# Varying a minibinder against an ArsR family regulator

The target was an ArsR family transcriptional regulator from Bacillota.

Target sequence: MKDIWGALADPTRREILTMLQSRDMTAGEITDCFEISGATVSHHLKILREAGLVTAVKEKQTITYSLNTTVLQDFMKNISSFLGRKESGNEE

Starting binder sequence: SDEVERLLKILEKAKDIFEKDPDSEKPIFVAGFIAEHLFKNESLLEKFIEALEEAYKNVDLDAVRKFFEENKDDIDLEKLIEKLEEILQ

Folding the sequences together gives this model.
């Protein structure tokens, strides 16, 4: 959880996550969307991957990044649940 | 304080938007902007996360309210409120 908060603290990383909500992307595709270096994008992707927010799948000579929807959904559910009880009747 | 109560109301509004539109990107930006403002000091972010966990356990916002009241001299609450309102409009 703490790693997720730190990963979300950067506006570029938030935008990367938004794009990955729409589709899986290679680092090259992500880099084409920004006016920053590929090395900087790789650094952001490393932080996102270490926080568990994205996964990387190598297929032949291409690495494709995908949003880890389970981790993100659990994080967002935790944020929204601090204001009320869960419907499932789950105890603590 | 009046600023802390305004902030808590904004957070409740963000929760409502997430529940009504689960595909919205707004909650990501809300959480990220809060983290960005608190990241200046890792200890401050850790205290906030602990307050969220306590509020979740107790099913109320008292721990979060206390966190912001105790640390408001270290956090620009008015700027945070302004940016969050911009995100949520």

All structures, and every verdict on how a change affected binding, were computed rather than measured.

## Candidate 1: A31Y

With the change A31Y, the binder was predicted to form its complex far more readily than the starting design. In helix 2 of the binder, A31 had touched only the target's W5. Tyrosine kept that contact and also reached target M76 and I79, while binder I28 took over a contact with M76 from binder P27. In this setting, the large ring probably covered hydrophobic surface beyond the reach of a methyl group. A31Y was carried forward.

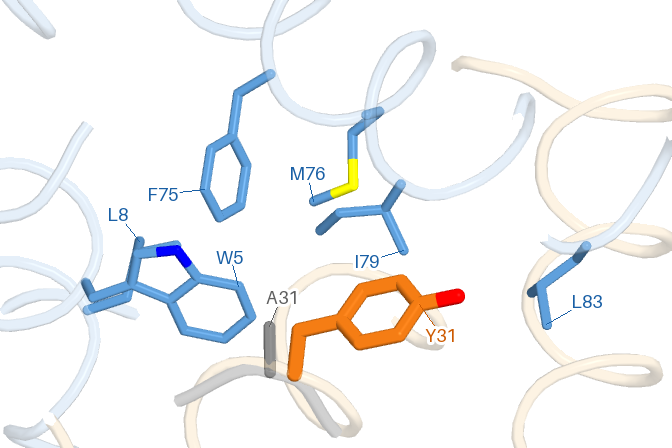
A31Y near target W5, M76 and I79, with the old side chain gray, the new one orange and the target's residues blue. Here and below, any dashes link polar atoms that lie close in one sampled model; the text follows the consensus of the predictions, so the two can differ.

## Candidate 2: F29Y/A35F/L61Q

Against the best design so far, F29Y/A35F/L61Q was predicted to make a much poorer binder. Binder F29 had rested on target R14, whereas Y29 only grazed T18. Position 35 kept its target partners, W5 and A9. In helix 4, L61Q exchanged packing against target F82 and L83 for a hydrogen bond to the L83 backbone, and binder Y31 also lost target W5. Reduced hydrophobic packing may explain the drop, though no single change could be blamed.

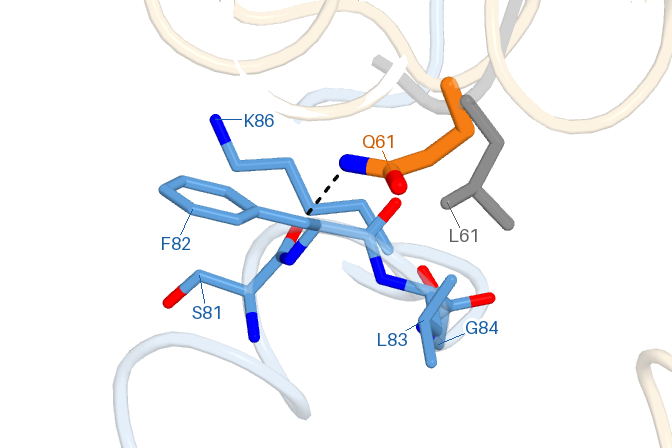
L61Q beside target F82, L83 and G84.

## Candidate 3: F29N/F33I/V59G

F29N/F33I/V59G amounted to a large loss for predicted binding. Beforehand, binder F29 had lain against target R14, F33 had brushed the same arginine, and the loop residue V59 had met target R85. The variant could not be placed reliably on the target, so its contacts offered no explanation. Removing two aromatic rings and loosening a loop with glycine were both plausible costs.

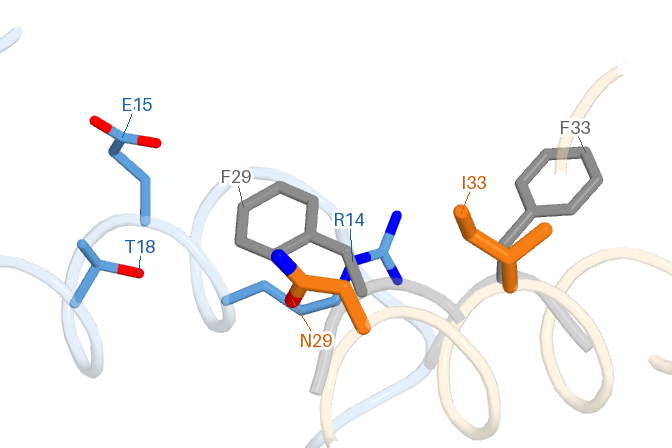
F29N and F33I near target R14, E15 and T18, with the variant laid onto the earlier design's pose.

## Candidate 4: E25L

With E25L introduced, the computed affinity rose sharply. The glutamate in binder helix 2 had leaned on target T18, while leucine settled against L17 and Q21. Nearby, binder P22 gained packing and D23 a hydrogen bond with target Q73, and binder P27 returned to target M76. A nonpolar side chain probably suited the surface around L17 better than a carboxylate, which is costly to withdraw from water. E25L joined A31Y in the best design so far.

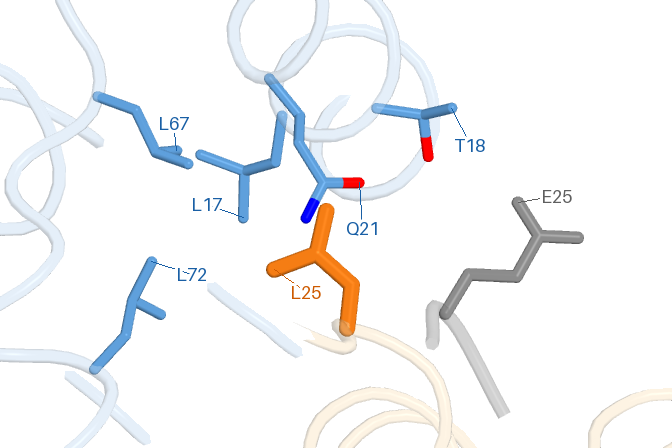
E25L among target L17, T18 and Q21.

## Candidate 5: I28A/Y31A/E36G

The modelled interaction of the I28A/Y31A/E36G variant was far weaker than that of the best design so far. All three changes shortened side chains in binder helix 2. Position 28 lost target L8, position 31 lost target M76 and I79, and position 36 gave up its salt bridge with target R14. The binder also shifted on the target. Lost packing, lost charge pairing and glycine's tendency to destabilize helices could each have contributed.

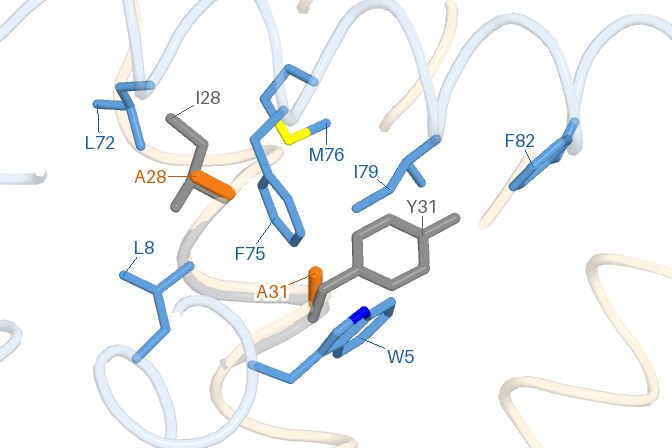
Y31A and I28A near target W5, L8, L72, M76 and I79.

## Candidate 6: E12P

On undergoing E12P, the binder was expected to form its complex less readily. E12, in helix 1, had made no lasting contact with the target, and proline only skimmed target L83. Contacts gained elsewhere did not account for the decline. Proline lacks the backbone amide hydrogen that a helix uses for hydrogen bonding, so a disturbed helix 1 was a reasonable inference.

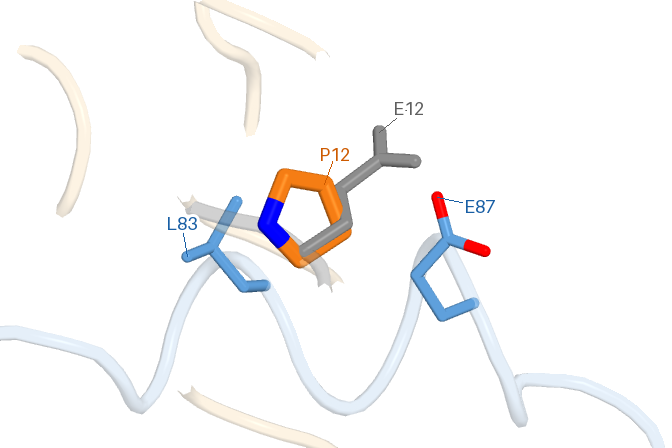
E12P near target L83 and E87.

## Candidate 7: D23Q/L52W/Y56S

Compared with the best design so far, D23Q/L52W/Y56S was predicted to leave binding essentially unchanged. In helix 3, binder L52 had touched only target W5. Tryptophan added I79, F82 and L83, along with a hydrogen bond to the I79 backbone, and binder position 56 moved from target S81 to F82. Meanwhile, D23Q cost the binder loop a hydrogen bond to target Q73. Gains and losses may have cancelled, or each may have mattered little. These changes were not kept.

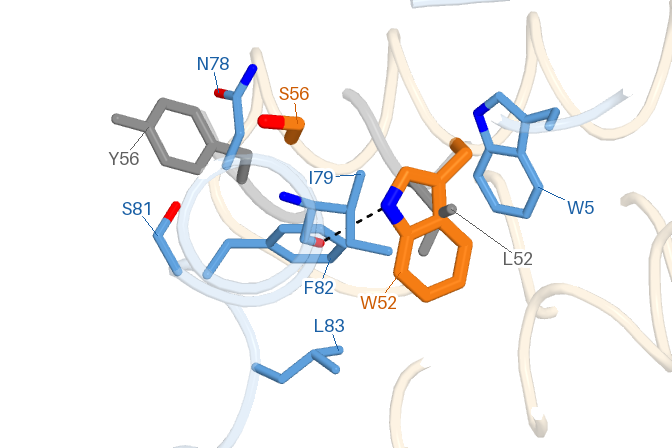
L52W and Y56S near target W5, I79, S81, F82 and L83.

## Candidate 8: Y56K

By the computed verdict, Y56K was a non-event for binding. The binder's tyrosine had rested on target S81, and lysine lay against N78 instead, while binder Y31 lost touch with target F75. Lysine can pack through the hydrocarbon part of its side chain, so one modest contact may simply have replaced another. The best design so far kept Y56.

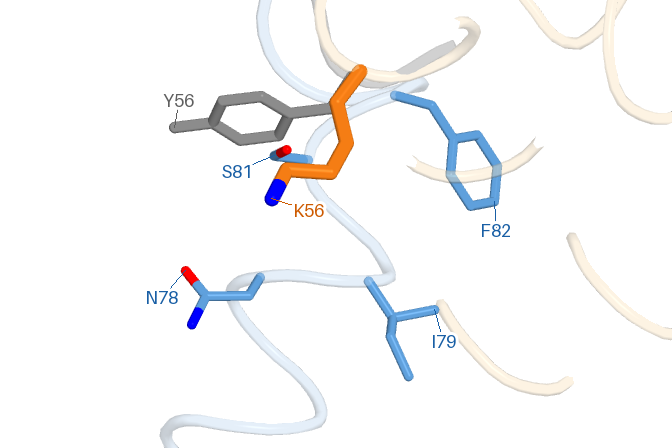
Y56K beside target N78, S81 and F82.

## Candidate 9: D23N

Once D23N was introduced, the predicted affinity held steady. Like aspartate, asparagine in this binder loop hydrogen-bonded to target Q73 and, through its backbone, to Q21. The two side chains are similar in shape, so the result suggested that the negative charge was dispensable. The change was not adopted.

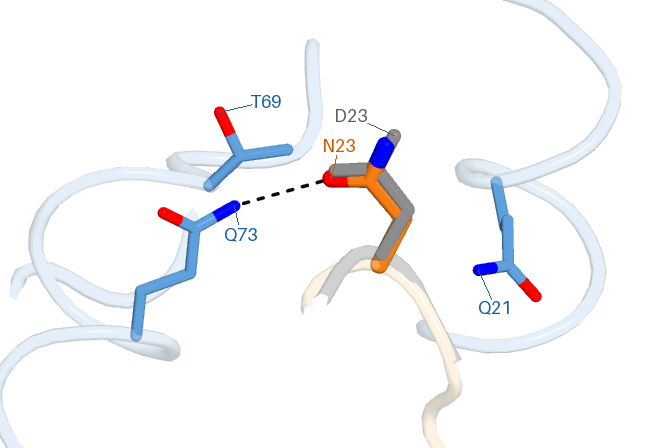
D23N near target Q21, T69 and Q73.

## Candidate 10: D23E/L25E/G32A

The interaction computed for D23E/L25E/G32A lost much of its strength against the best design so far. Glutamate at binder position 25 gave up target L17 and only brushed T18 and Q21. Binder E23 lacked the hydrogen bond to target Q73, and A32 pressed on target L8 and R14 where glycine had made a backbone hydrogen bond to R14. Reversing E25L was a likely cost, given candidate 4, but the other two changes were not tested separately.

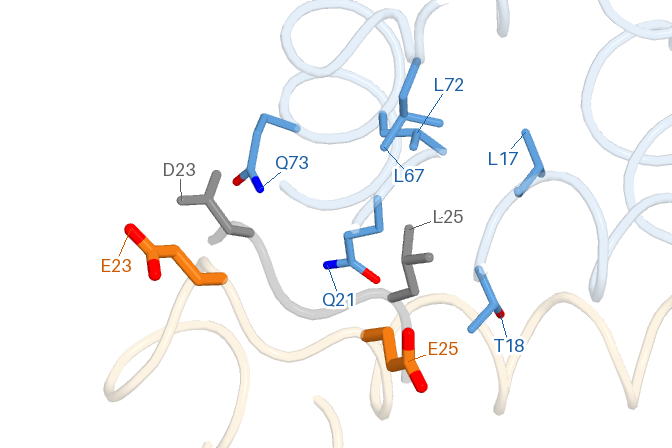
L25E and D23E near target L17, T18, Q21 and Q73.

## Candidate 11: E12L

Carrying E12L, the binder was predicted to form its complex about as readily as before. Neither glutamate nor leucine at this helix 1 position held a steady contact with the target. Both favor helices, which supported the idea that the earlier proline had hurt through the backbone, with the lost charge mattering little. E12 was retained.

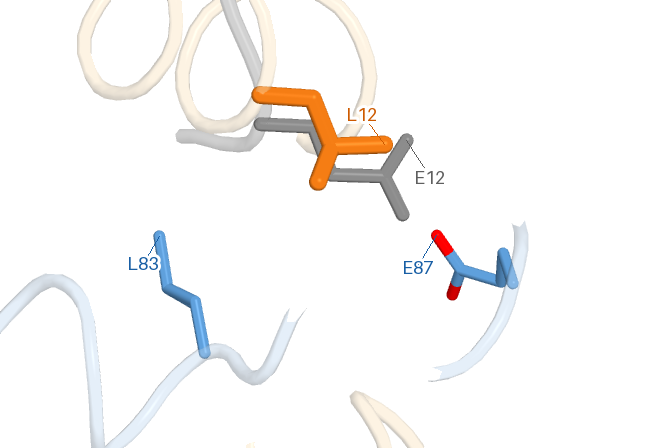
E12L near target L83 and E87.

## Candidate 12: F39S/L52V/Y56K

Against the best design so far, F39S/L52V/Y56K was predicted to give a better binder. Binder position 52 moved from target W5 to I79 and F82, a hydrophobic pair suited to valine. Binder position 56 left target S81, packed against N78 and F82, and hydrogen-bonded to N78. Binder S39 just reached target A9, where F39 had made no stable contact.

Because Y56K alone had been neutral, the gain seemed to require at least one of the other changes. Perhaps the smaller valine let helix 3 sit differently against the target. All three changes were carried forward.

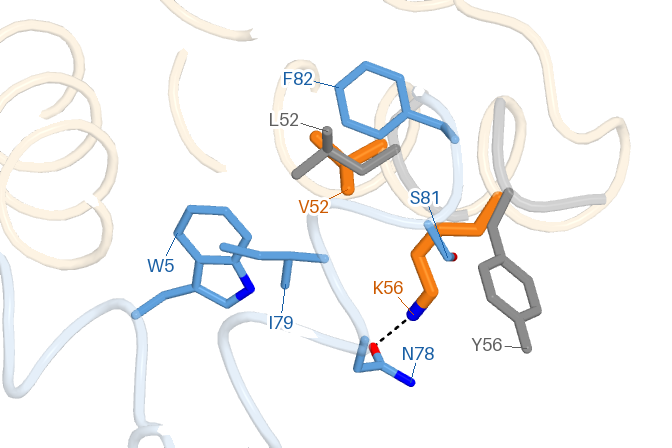
Y56K and L52V near target W5, N78, I79 and F82.

## Candidate 13: D23Y

D23Y made little difference to modelled binding. Tyrosine in the binder loop kept the backbone hydrogen bond to target Q21 but lost the bond to Q73. That side-chain bond therefore appeared to be dispensable, while the backbone contact had survived every substitution here. D23 stayed in place.

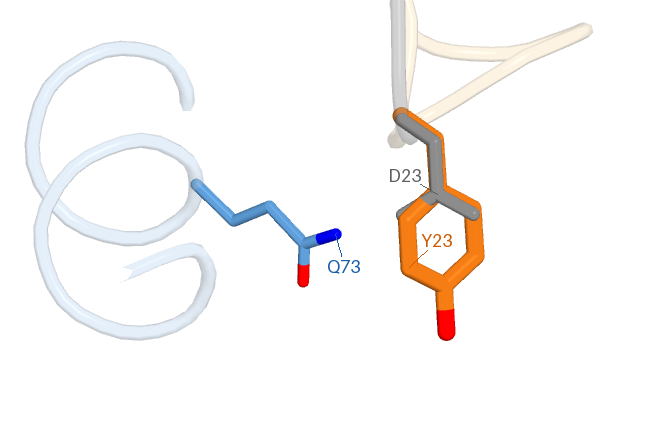
D23Y beside target Q73.

## Candidate 14: V52D/K56T/D60M

With V52D/K56T/D60M in place, the expected affinity fell. Binder D52 still met target I79 but lost F82. Binder T56 bonded to the backbone of target N78 without lysine's packing on N78 and F82, and M60 barely reached F82, with which D60 had shared a backbone-to-backbone hydrogen bond. All three thus loosened contact with one target residue. A charge beside hydrophobic I79 may have added to the cost.

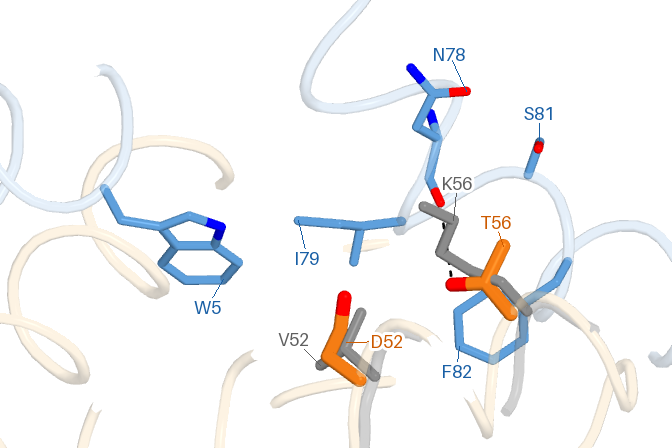
K56T and V52D near target N78, I79 and F82.

## Candidate 15: Y31A

The Y31A variant's predicted interaction roughly kept the strength of the best design so far. Alanine held on to target W5 but lost M76 and I79. Elsewhere, binder A35 regained target W5 and binder V52 lost target F82.

The contacts did not explain why removing tyrosine cost so little when adding it had helped so much. The changes adopted since then may have made the interface less dependent on this ring, a reminder that a residue's value can vary with the surrounding sequence. Y31 was retained.

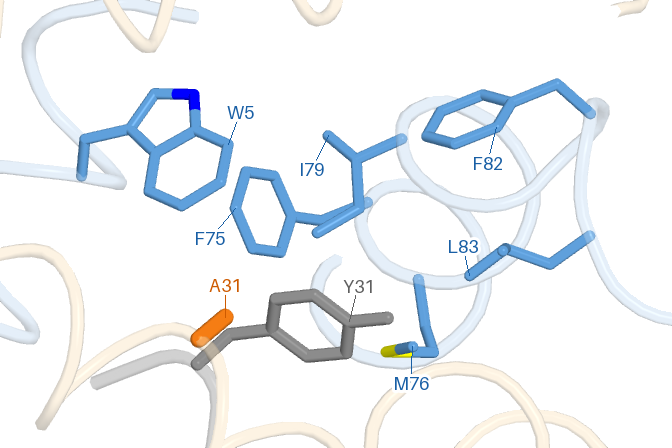
Y31A near target W5, M76, I79 and F82.

## Candidate 16: L61I

After L61I, the complex was expected to form about as readily. In binder helix 4, isoleucine lay against target F82 and L83 just as leucine had. This patch apparently accepted either branching pattern in a nonpolar side chain of that size. The change was not kept.

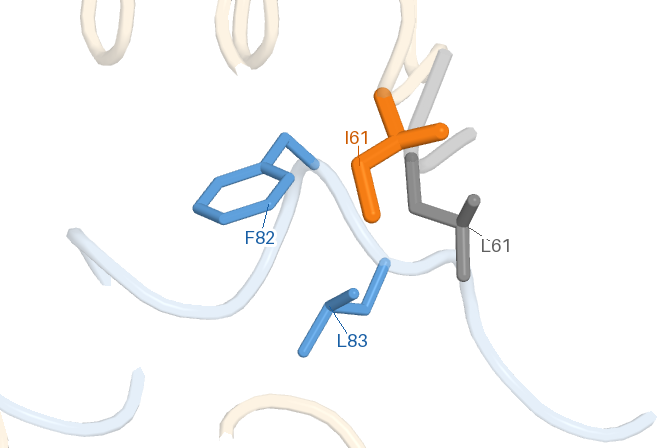
L61I beside target F82 and L83.

## The best design overall

Candidate 12 ranked highest. It carried E25L/A31Y/F39S/L52V/Y56K and was predicted to bind far better than the starting design, with a confidently modelled interface.

Final sequence: SDEVERLLKILEKAKDIFEKDPDSLKPIFVYGFIAEHLSKNESLLEKFIEAVEEAKKNVDLDAVRKFFEENKDDIDLEKLIEKLEEILQ

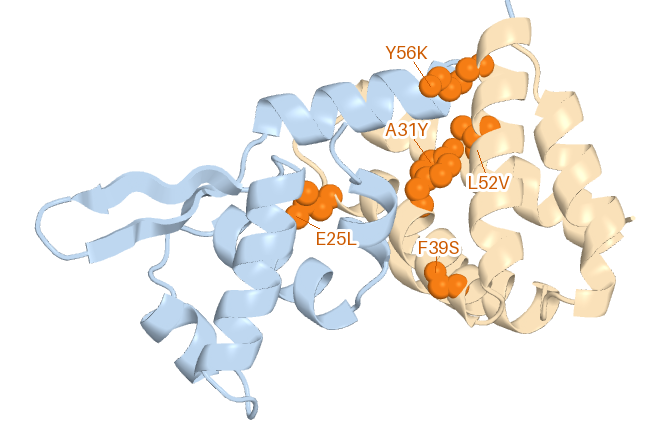
The whole final complex, with the target pale blue, the binder pale orange and the side chains that differ from the start as orange spheres.

## What this target wants from a binder

The predictions favored a largely hydrophobic face on binder helix 2. The clearest preference was for leucine over glutamate at position 25, against target L17 and Q21. Binder I28 covered target L8, L72 and M76, while binder F29, G32 and E36 met target R14 through packing, a backbone hydrogen bond and a salt bridge, respectively. Those four binder residues were changed only in groups, so their individual worth remained uncertain. Binder Y31, over target W5, M76 and I79, helped greatly at first but was dispensable later.

Around target N78, I79, F82 and L83, the predictions favored a nonpolar binder residue at 52, best as valine together with K56 and S39, and leucine or isoleucine at 61. Binder position 23 tolerated varied side chains, and position 12 accepted glutamate or leucine.

The predictions argued against proline at binder position 12. They also disfavored combinations that stripped large side chains from helix 2, or that put charged or polar groups at the hydrophobic positions 25, 52 and 61.